The target is a cyclophilin-like domain-containing protein from Pseudomonadota, with the sequence MLGKLLAMAQRISTHPFQRRALAGVALAFTLAAGVMPATTFAQQGPMEIHLHIDGAIATATLDNNAAARDFVAQLPLSLTLQNYAEIERIATLPRKLSVDGAPAGITPKTGDINYYAPWGNLAIFVGDDAYARGLVRLGRVDTGLPALQHQGPLKVRIERACD

The starting design is a 77-residue minibinder: MSKITLTMKAYENKDGVRAPAISDEDDFEVRGMLPDGSGPEKIRSPSEEALEAFLAFVEEHDAELVSEEELEFEEDE

Co-folded model of the target and the binder:
């Protein structure tokens, strides 16, 4: 009875889906205009994103941490957010994020954009909840949170604000 | 601050039931989800009751371990 949990079909073969490690090589081409003309990198510092939900737009600012940088590297994304426990809107991400440097858990607050490491999902909070291990903060919604408060499923396109 | 290593387990069955679990030496936390996005409330306890409830949930739904990772975090501030 108990032993069945261990007999598993280890579906750990990970591959079918791309490696999105496309840290693509953006070759710089030159140009002088005084700035770095490098094309495309996620810049240091705060990153802004937009979430398009059925014609409404929410804006959010991401923290400067490894998980948030990995999340931005996967954008743009089209996701369907599902309800979880009434106060979360969640969707599995195509690739798990690094948790380097993150605390073991956080106490989520309304408006937070978080990542739940055990399942690899984005979790946007539309209510406060208790401390949870495995939640990693990515950032928070600045404007437009009401569009995310509707019951799911919510079809969302997420993109960097500067794209 | 020191670092802590947490074991992240994910159990799933063919119907979409999920039971992520997080453990270290002293704590066990589980978060169950049924296919419709509902599920048992989060269970967090350093007690054998939390572990027993988790194992009962996994057995009730015939869920299987589909991934296990050890991740290193900073200890809480």
């Amino acid at each position: 009875m108990l032993g069945k949990l261990l007999a598993m079909a280890q579906r750990i073969s990970t591959h079918p889906f791309q490696r999105r490690a496309l840290a693509g090589v953006a070759l710089a081409f030159t140009l002088a205009a005084g700035v770095m003309p490098a094309t495309t990198f996620a810049q240091q510092g705060p990153m802004e994103i937009h979430l398009h939900i059925d014609g409404a737009i929410a804006t959010a600012t991401l923290d400067n941490n490894a998980a948030a940088r990995d999340f931005v590297a996967q954008l743009p994304l089209s996701l369907t957010l599902q309800n979880y426990a009434e106060i979360e809107r969640i969707a599995t991400l195509p690739r798990k994020l690094s948790v380097d440097g993150a605390p073991a858990g956080i106490t989520p607050k309304t408006g937070d954009i978080n990542y739940y490491a055990p399942w690899g999902n984005l979790a946007i909070f539309v209510g406060d909840d208790a401390y949870a291990r495995g939640l990693v903060r990515l950032g928070r919604v600045d404007t437009g949170l009401p569009a995310l408060q509707h019951q799911g499923p919510l079809k969302v396109r997420i993109e960097r604000a500067c794209d | 601050m020191s670092k802590i290593t947490l074991t992240m387990k994910a159990y799933e069955n063919k119907d979409g039931v999920r039971a992520p679990a997080i453990s270290d030496e002293d704590d066990f936390e589980v978060r169950g989800m049924l296919p419709d996005g509902s599920g048992p409330e989060k269970i967090r306890s350093p007690s054998e009751e939390a572990l027993e409830a988790f194992l009962a949930f996994v057995e009730e739904h015939d869920a299987e371990l589909v991934s296990e990772e050890e991740l290193e975090f900073e200890e809480d501030e």

In the starting model, the binder's first three strands cover the target's Y84, Y116, P118, W119 and R133, with acidic side chains gathered around the arginine. The fourth strand runs along the target loop from V99 to A104, pairing backbone to backbone with it. All structures and outcomes here are computed rather than measured, with each effect judged by comparing predicted interfaces. Every trial modifies the parent sequence, meaning the best design so far.

## Trial 1: L65D and E72R

Together, L65D and E72R rank far lower than the starting design. Both sit in the binder's fourth strand, where L65 has no stable target contact and E72 only grazes the target's V99. The variant has no reliable docked arrangement, and such sparse contacts do not explain why.

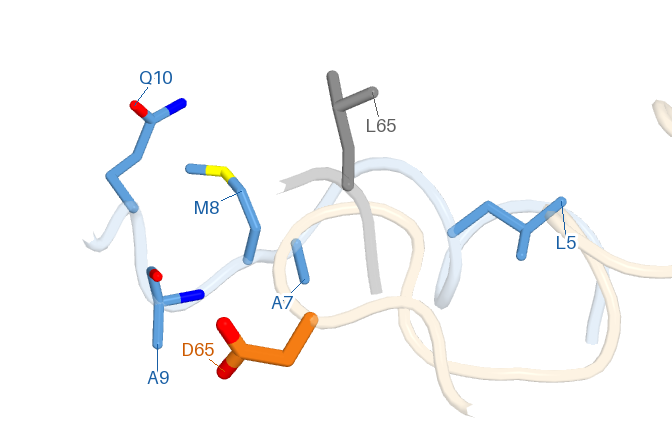
L65D near the target's L5, M8 and A9, with the old side chain gray, the new one orange and target residues blue. The close-ups each come from a single predicted structure, whose polar contacts are dashed; the discussion ignores those that don't recur across predictions.

## Trial 2: M8L and F73W

Predicted binding is sharply reduced by M8L with F73W. In the parent, the binder's M8 rests on the target's P118, and F73 lies against target residues V99, A102, P103 and A104. The variant cannot be placed with confidence. Branched leucine or bulkier tryptophan may fit poorly, but neither is tested alone.

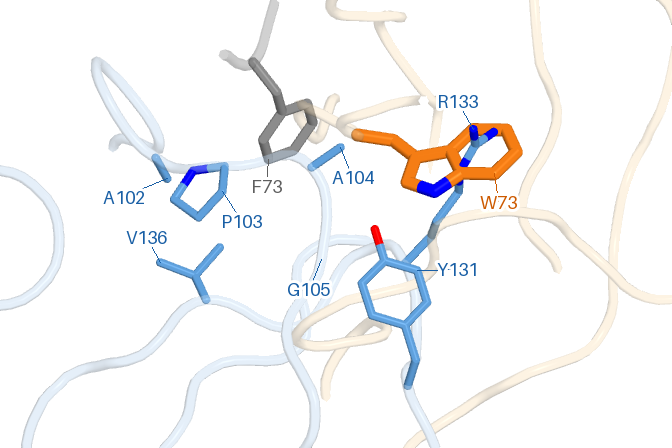
F73W beside the target's A102, P103, A104 and R133.

## Trial 3: R18M

R18M comes out ahead in the prediction and becomes the parent sequence. Arginine at this second-strand position leans on the target's W119. Methionine keeps that contact and also meets the target's Y84, through both packing and a backbone hydrogen bond. The binder shifts, and its E12 and G16 gain hydrogen bonds to W119 and Y84, respectively. A flexible, uncharged side chain plausibly suits these aromatic rings better.

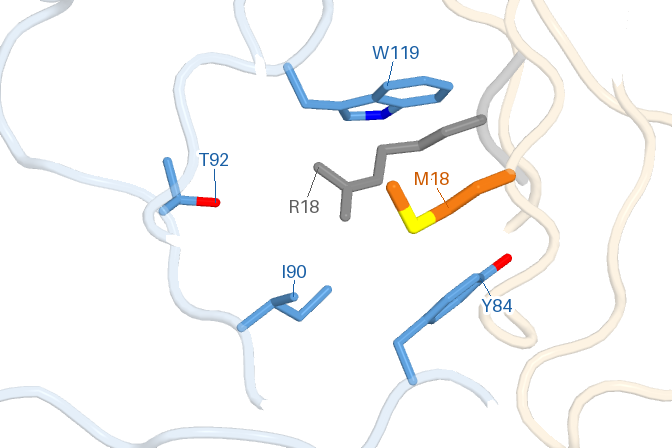
R18M with the target's Y84, I90 and W119.

## Trial 4: K42R and E72R

The pairing of K42R and E72R underperforms badly in silico. The parent's K42, in a loop, forms a salt bridge with the target's D129. Arginine could do the same, yet no dependable pose emerges. Suspicion falls on the charge reversal E72R, shared with trial 1, though it is never isolated.

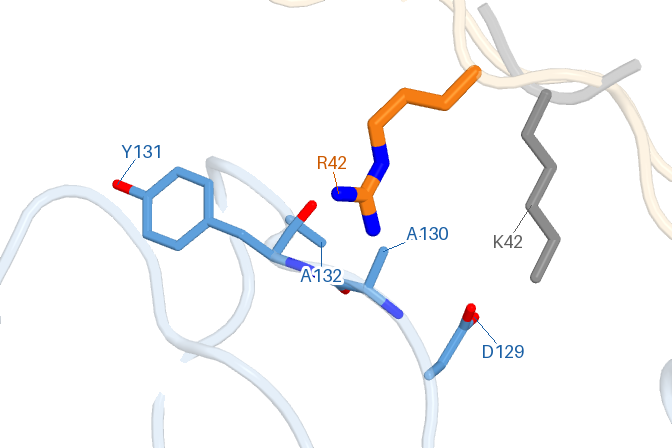
K42R near the target's D129, A130 and Y131.

## Trial 5: M18R and R44E

With M18R and R44E, predicted affinity decreases. Restored arginine 18 still touches the target's W119 but loses Y84, and the hydrogen bonds from binder residues E12 and G16 disappear. This fits a preference for methionine, although R44E, which gives up a faint loop contact with the target's Y131, may contribute.

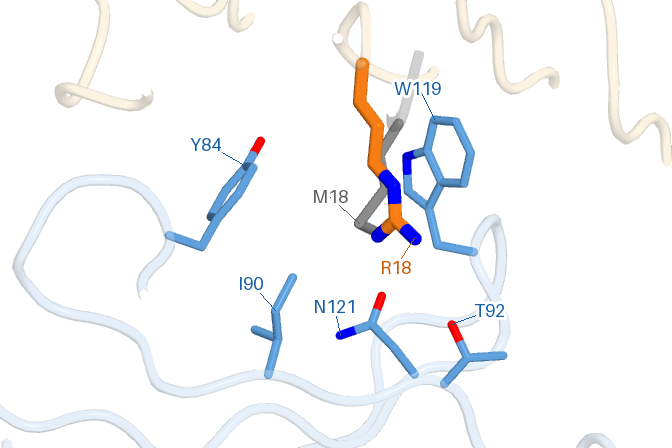
M18R with the target's Y84, I90 and W119.

## Trial 6: A10M and L65Y

A10M plus L65Y falls far behind in the prediction. The parent's small A10, in the first strand, sits against the target's P118 and W119, while L65 only brushes the target's L6. With both enlarged, the binder's placement becomes uncertain, possibly through crowding.

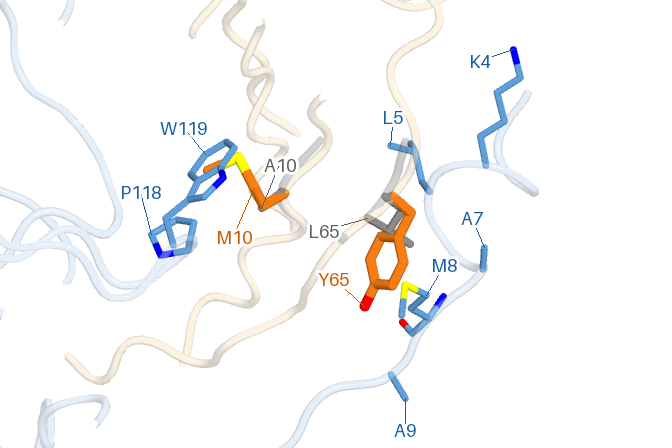
L65Y and A10M, with target residues including L5, M8, P118 and W119.

## Trial 7: D36N

D36N ranks lower. Removing this loop charge trades a marginal contact with the target's A85 for one with N83. The binder moves, losing the E12 and G16 hydrogen bonds, and its I22 replaces A10 against the target's P118. The local contacts offer little explanation.

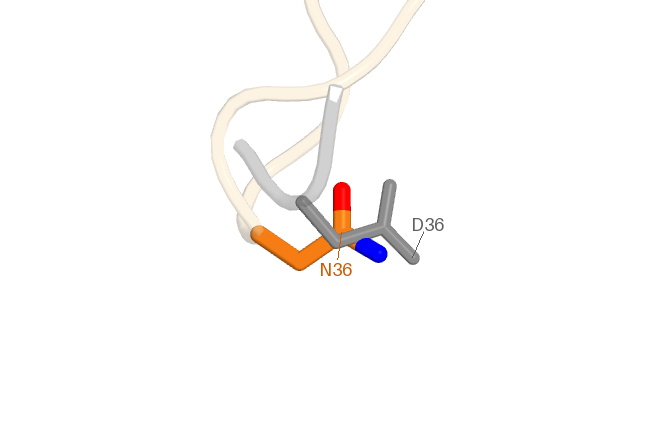
D36N, with no target residue close enough to be drawn.

## Trial 8: L6E and V66F

Predicted affinity decreases steeply with L6E and V66F, and no trustworthy pose remains. The parent's first-strand L6 lies against the target's A104 and R133, whereas V66 scarcely reaches the target's W119. Glutamate might seem a natural partner for arginine, but this spot may need a nonpolar surface. The bulk of V66F could also be responsible.

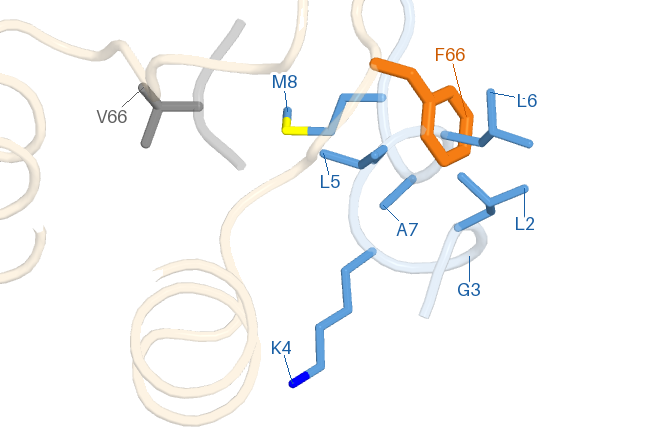
V66F near the target's L2, K4, L5 and L6.

## Trial 9: L6Y and G32A

L6Y with G32A outperforms the parent in silico, and both replacements carry forward. Tyrosine keeps leucine's contacts with the target's A104 and R133, offering a broad ring that can suit arginine. Alanine 32, in the third strand, adds a light touch on the target's Y84. Binder residues P20 and I22 settle onto the target's P118, and D27 onto R133. Either replacement could be the cause. The E12 and G16 hydrogen bonds vanish here too, so they appear dispensable.

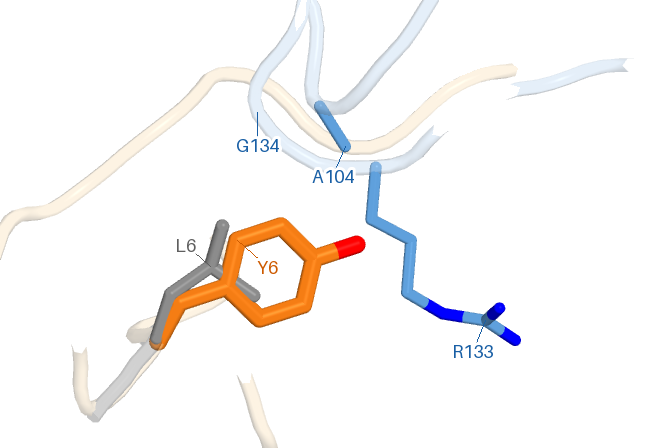
L6Y beside the target's A104, R133 and G134.

## Trial 10: A10M

On its own, A10M ranks far lower. Methionine touches the target's W119 just as alanine does, but the binder shifts, with its E12 leaving that ring and its M33 moving onto it. There may be too little room for a long side chain, which would also fit trial 6.

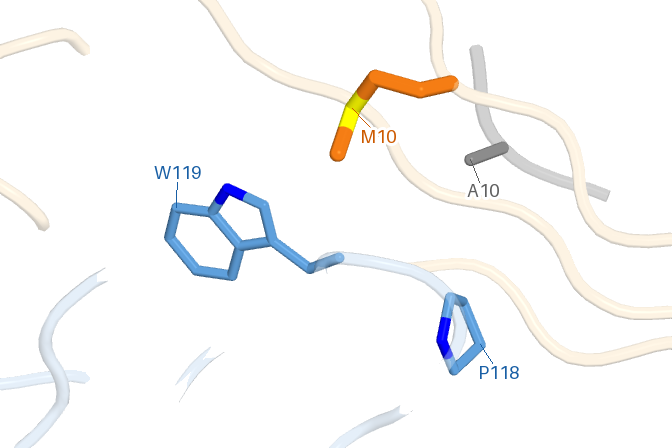
A10M against the target's P118 and W119.

## Trial 11: E74L

Predicted binding is essentially unchanged by E74L, so the parent stays. Both residues lie against the target's G101 and A102 and make backbone hydrogen bonds with A102 and A104. Because this pairing uses the main chain, the side chain probably matters little.

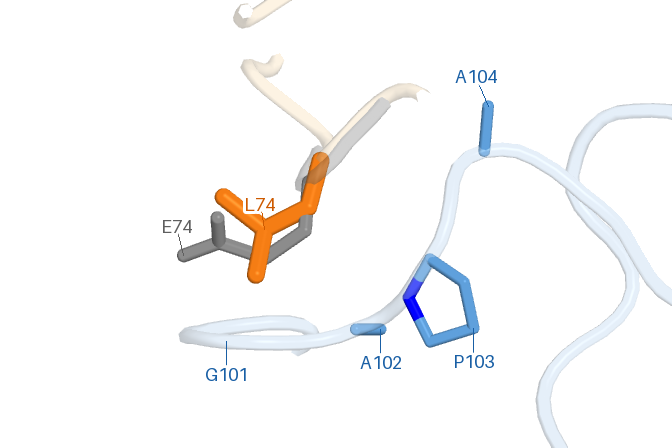
E74L along the target loop from G101 to A104.

## Trial 12: K42Y

K42Y ranks about level with the parent and is not kept. Tyrosine gives up the salt bridge to the target's D129 and finds no lasting partner, while the binder's S67 gains a hydrogen bond to the target's K96. The bridge seems either minor or readily offset.

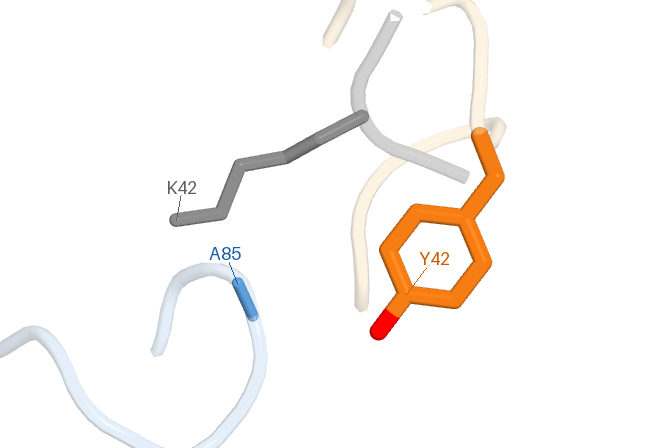
K42Y near the target's A85.

## Trial 13: I4H and E29Y

Combined, I4H and E29Y come out behind in the prediction. Histidine 4 loses a slight contact with the target's A104. In the third strand, E29 forms a salt bridge with the target's R133 and a hydrogen bond to its backbone. Tyrosine lies against target residues Y131, A132 and R133 but makes neither bond, suggesting that packing cannot substitute for the acid.

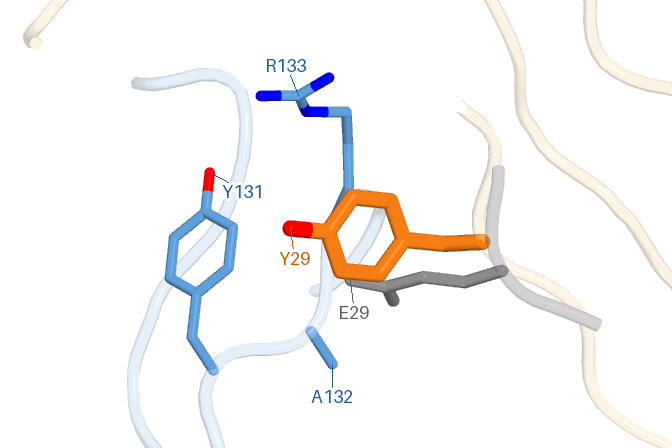
E29Y with the target's Y131, A132 and R133.

## Trial 14: D24E and E29N

D24E with E29N underperforms by a wide margin in silico. Loop residue 24 goes from no stable contact to skimming the target's R133. The shorter, neutral N29 loses glutamate's bonds and hardly reaches the target's Y116 and R133. Both variants at 29 point to the value of glutamate, though each carries a second replacement.

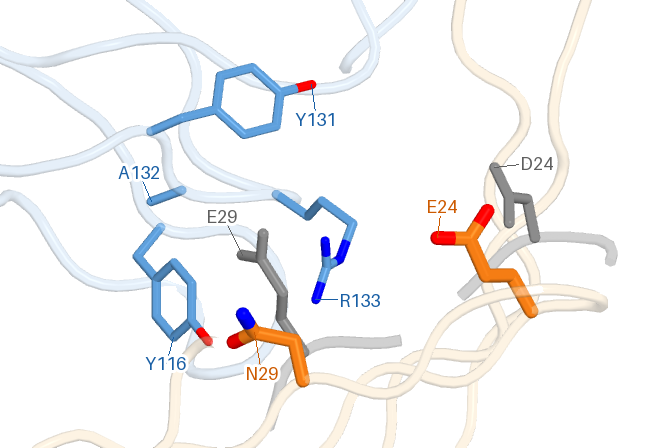
E29N and D24E near the target's Y116, A132 and R133.

## Trial 15: L71Q and E74L

Predicted binding is improved by L71Q with E74L, giving a new parent sequence. Glutamine 71 rests on the target's V99 as leucine does, and position 74 keeps its backbone pairing. The pose adjusts, and the binder's Y6 gains a hydrogen bond to the target's R133. Since E74L alone is neutral on the same parent, the gain likely comes from L71Q or the combination.

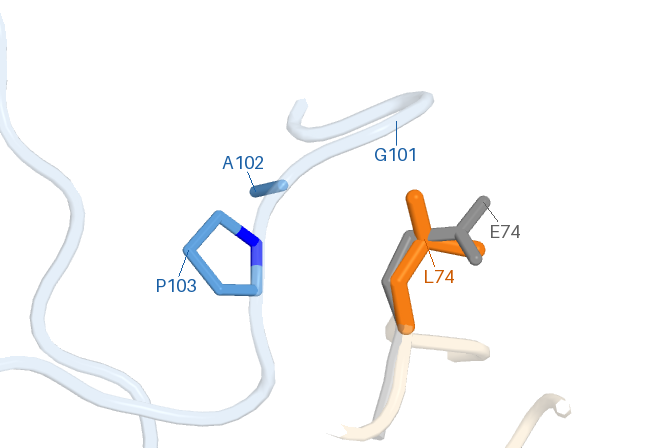
E74L beside the target's G101, A102 and P103.

## Trial 16: P20I and F73Y

A variant with P20I and F73Y ranks far lower. In the second strand, isoleucine keeps proline's contacts with the target's Y116, P118 and W119. Tyrosine 73 retains most of phenylalanine's contacts but loses the target's G134, and the binder's Y6 loses its hydrogen bond. The added hydroxyl may suit this nonpolar patch poorly, or isoleucine may be too bulky.

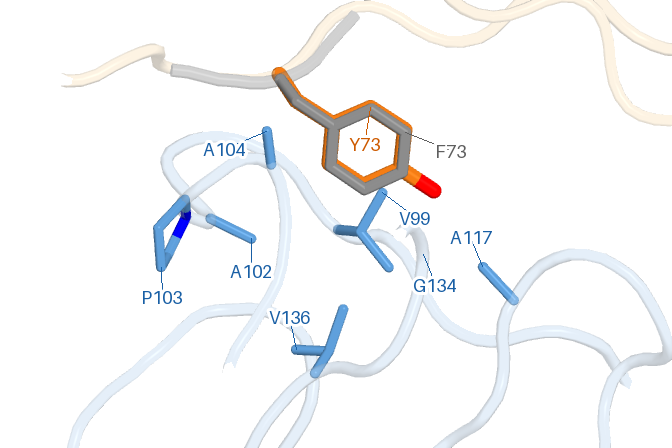
F73Y among the target's V99, A102, P103, A104 and G134.

## Trial 17: P20A and A21L

Predicted affinity increases with P20A and A21L, and both are kept. Alanine 20 touches only the target's W119, and leucine 21 loses a faint contact with the target's P118. However, the binder's A19 gains a backbone hydrogen bond to W119, and its R31 now lies against that ring. Removing proline may free the strand to make this bond, though the replacements are not separated. Y6 again loses its hydrogen bond, so that bond appears optional.

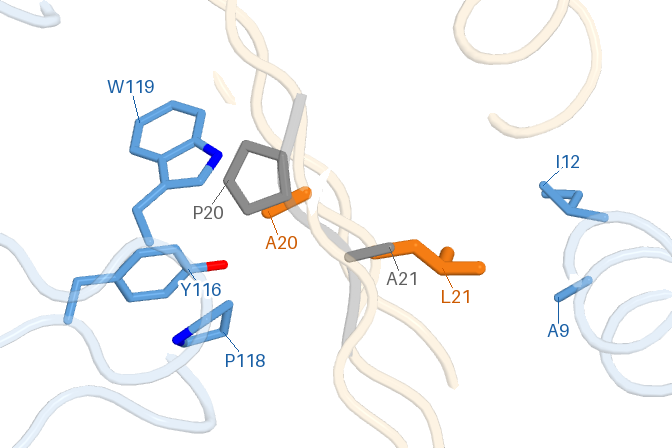
P20A and A21L with the target's Y116, P118 and W119.

## What the target wants

The best design overall comes from trial 17 and carries L6Y, R18M, P20A, A21L, G32A, L71Q and E74L. It ranks far higher than the start, with a confidently predicted interface.

Its sequence is MSKITYTMKAYENKDGVMAALISDEDDFEVRAMLPDGSGPEKIRSPSEEALEAFLAFVEEHDAELVSEEEQEFLEDE

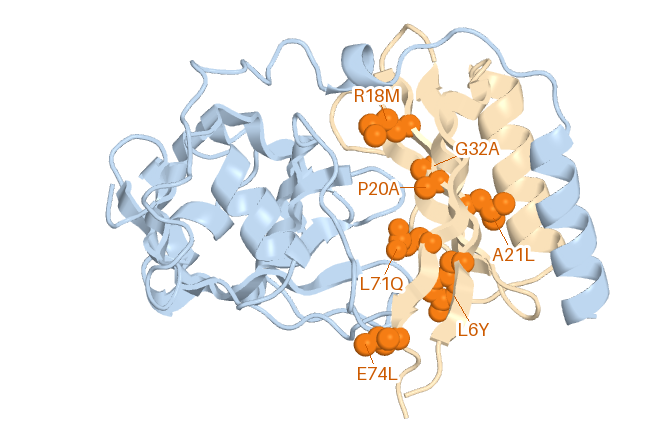
The final complex, with the target pale blue, the binder pale orange and side chains that differ from the start as orange spheres.

Around the target's W119, the predictions favor methionine at binder position 18, small residues at 10 and probably 20, and a backbone hydrogen bond from 19. The binder's R31 and M33 cover the target's Y84 and W119, while its M8 and I22 rest on P118. At the target's R133, the favored arrangement combines acids at binder positions 27 and 29 with a hydrophobic or aromatic residue at 6.

Along the target's V99 to A104 loop, the predictions favor phenylalanine at binder position 73, glutamine at 71 and backbone pairing at 74, where glutamate or leucine serves. They argue against methionine at 10 and asparagine at 36. With less certainty, because these replacements come in pairs, they also discourage losing glutamate at 29, enlarging 73, or placing arginine at 72.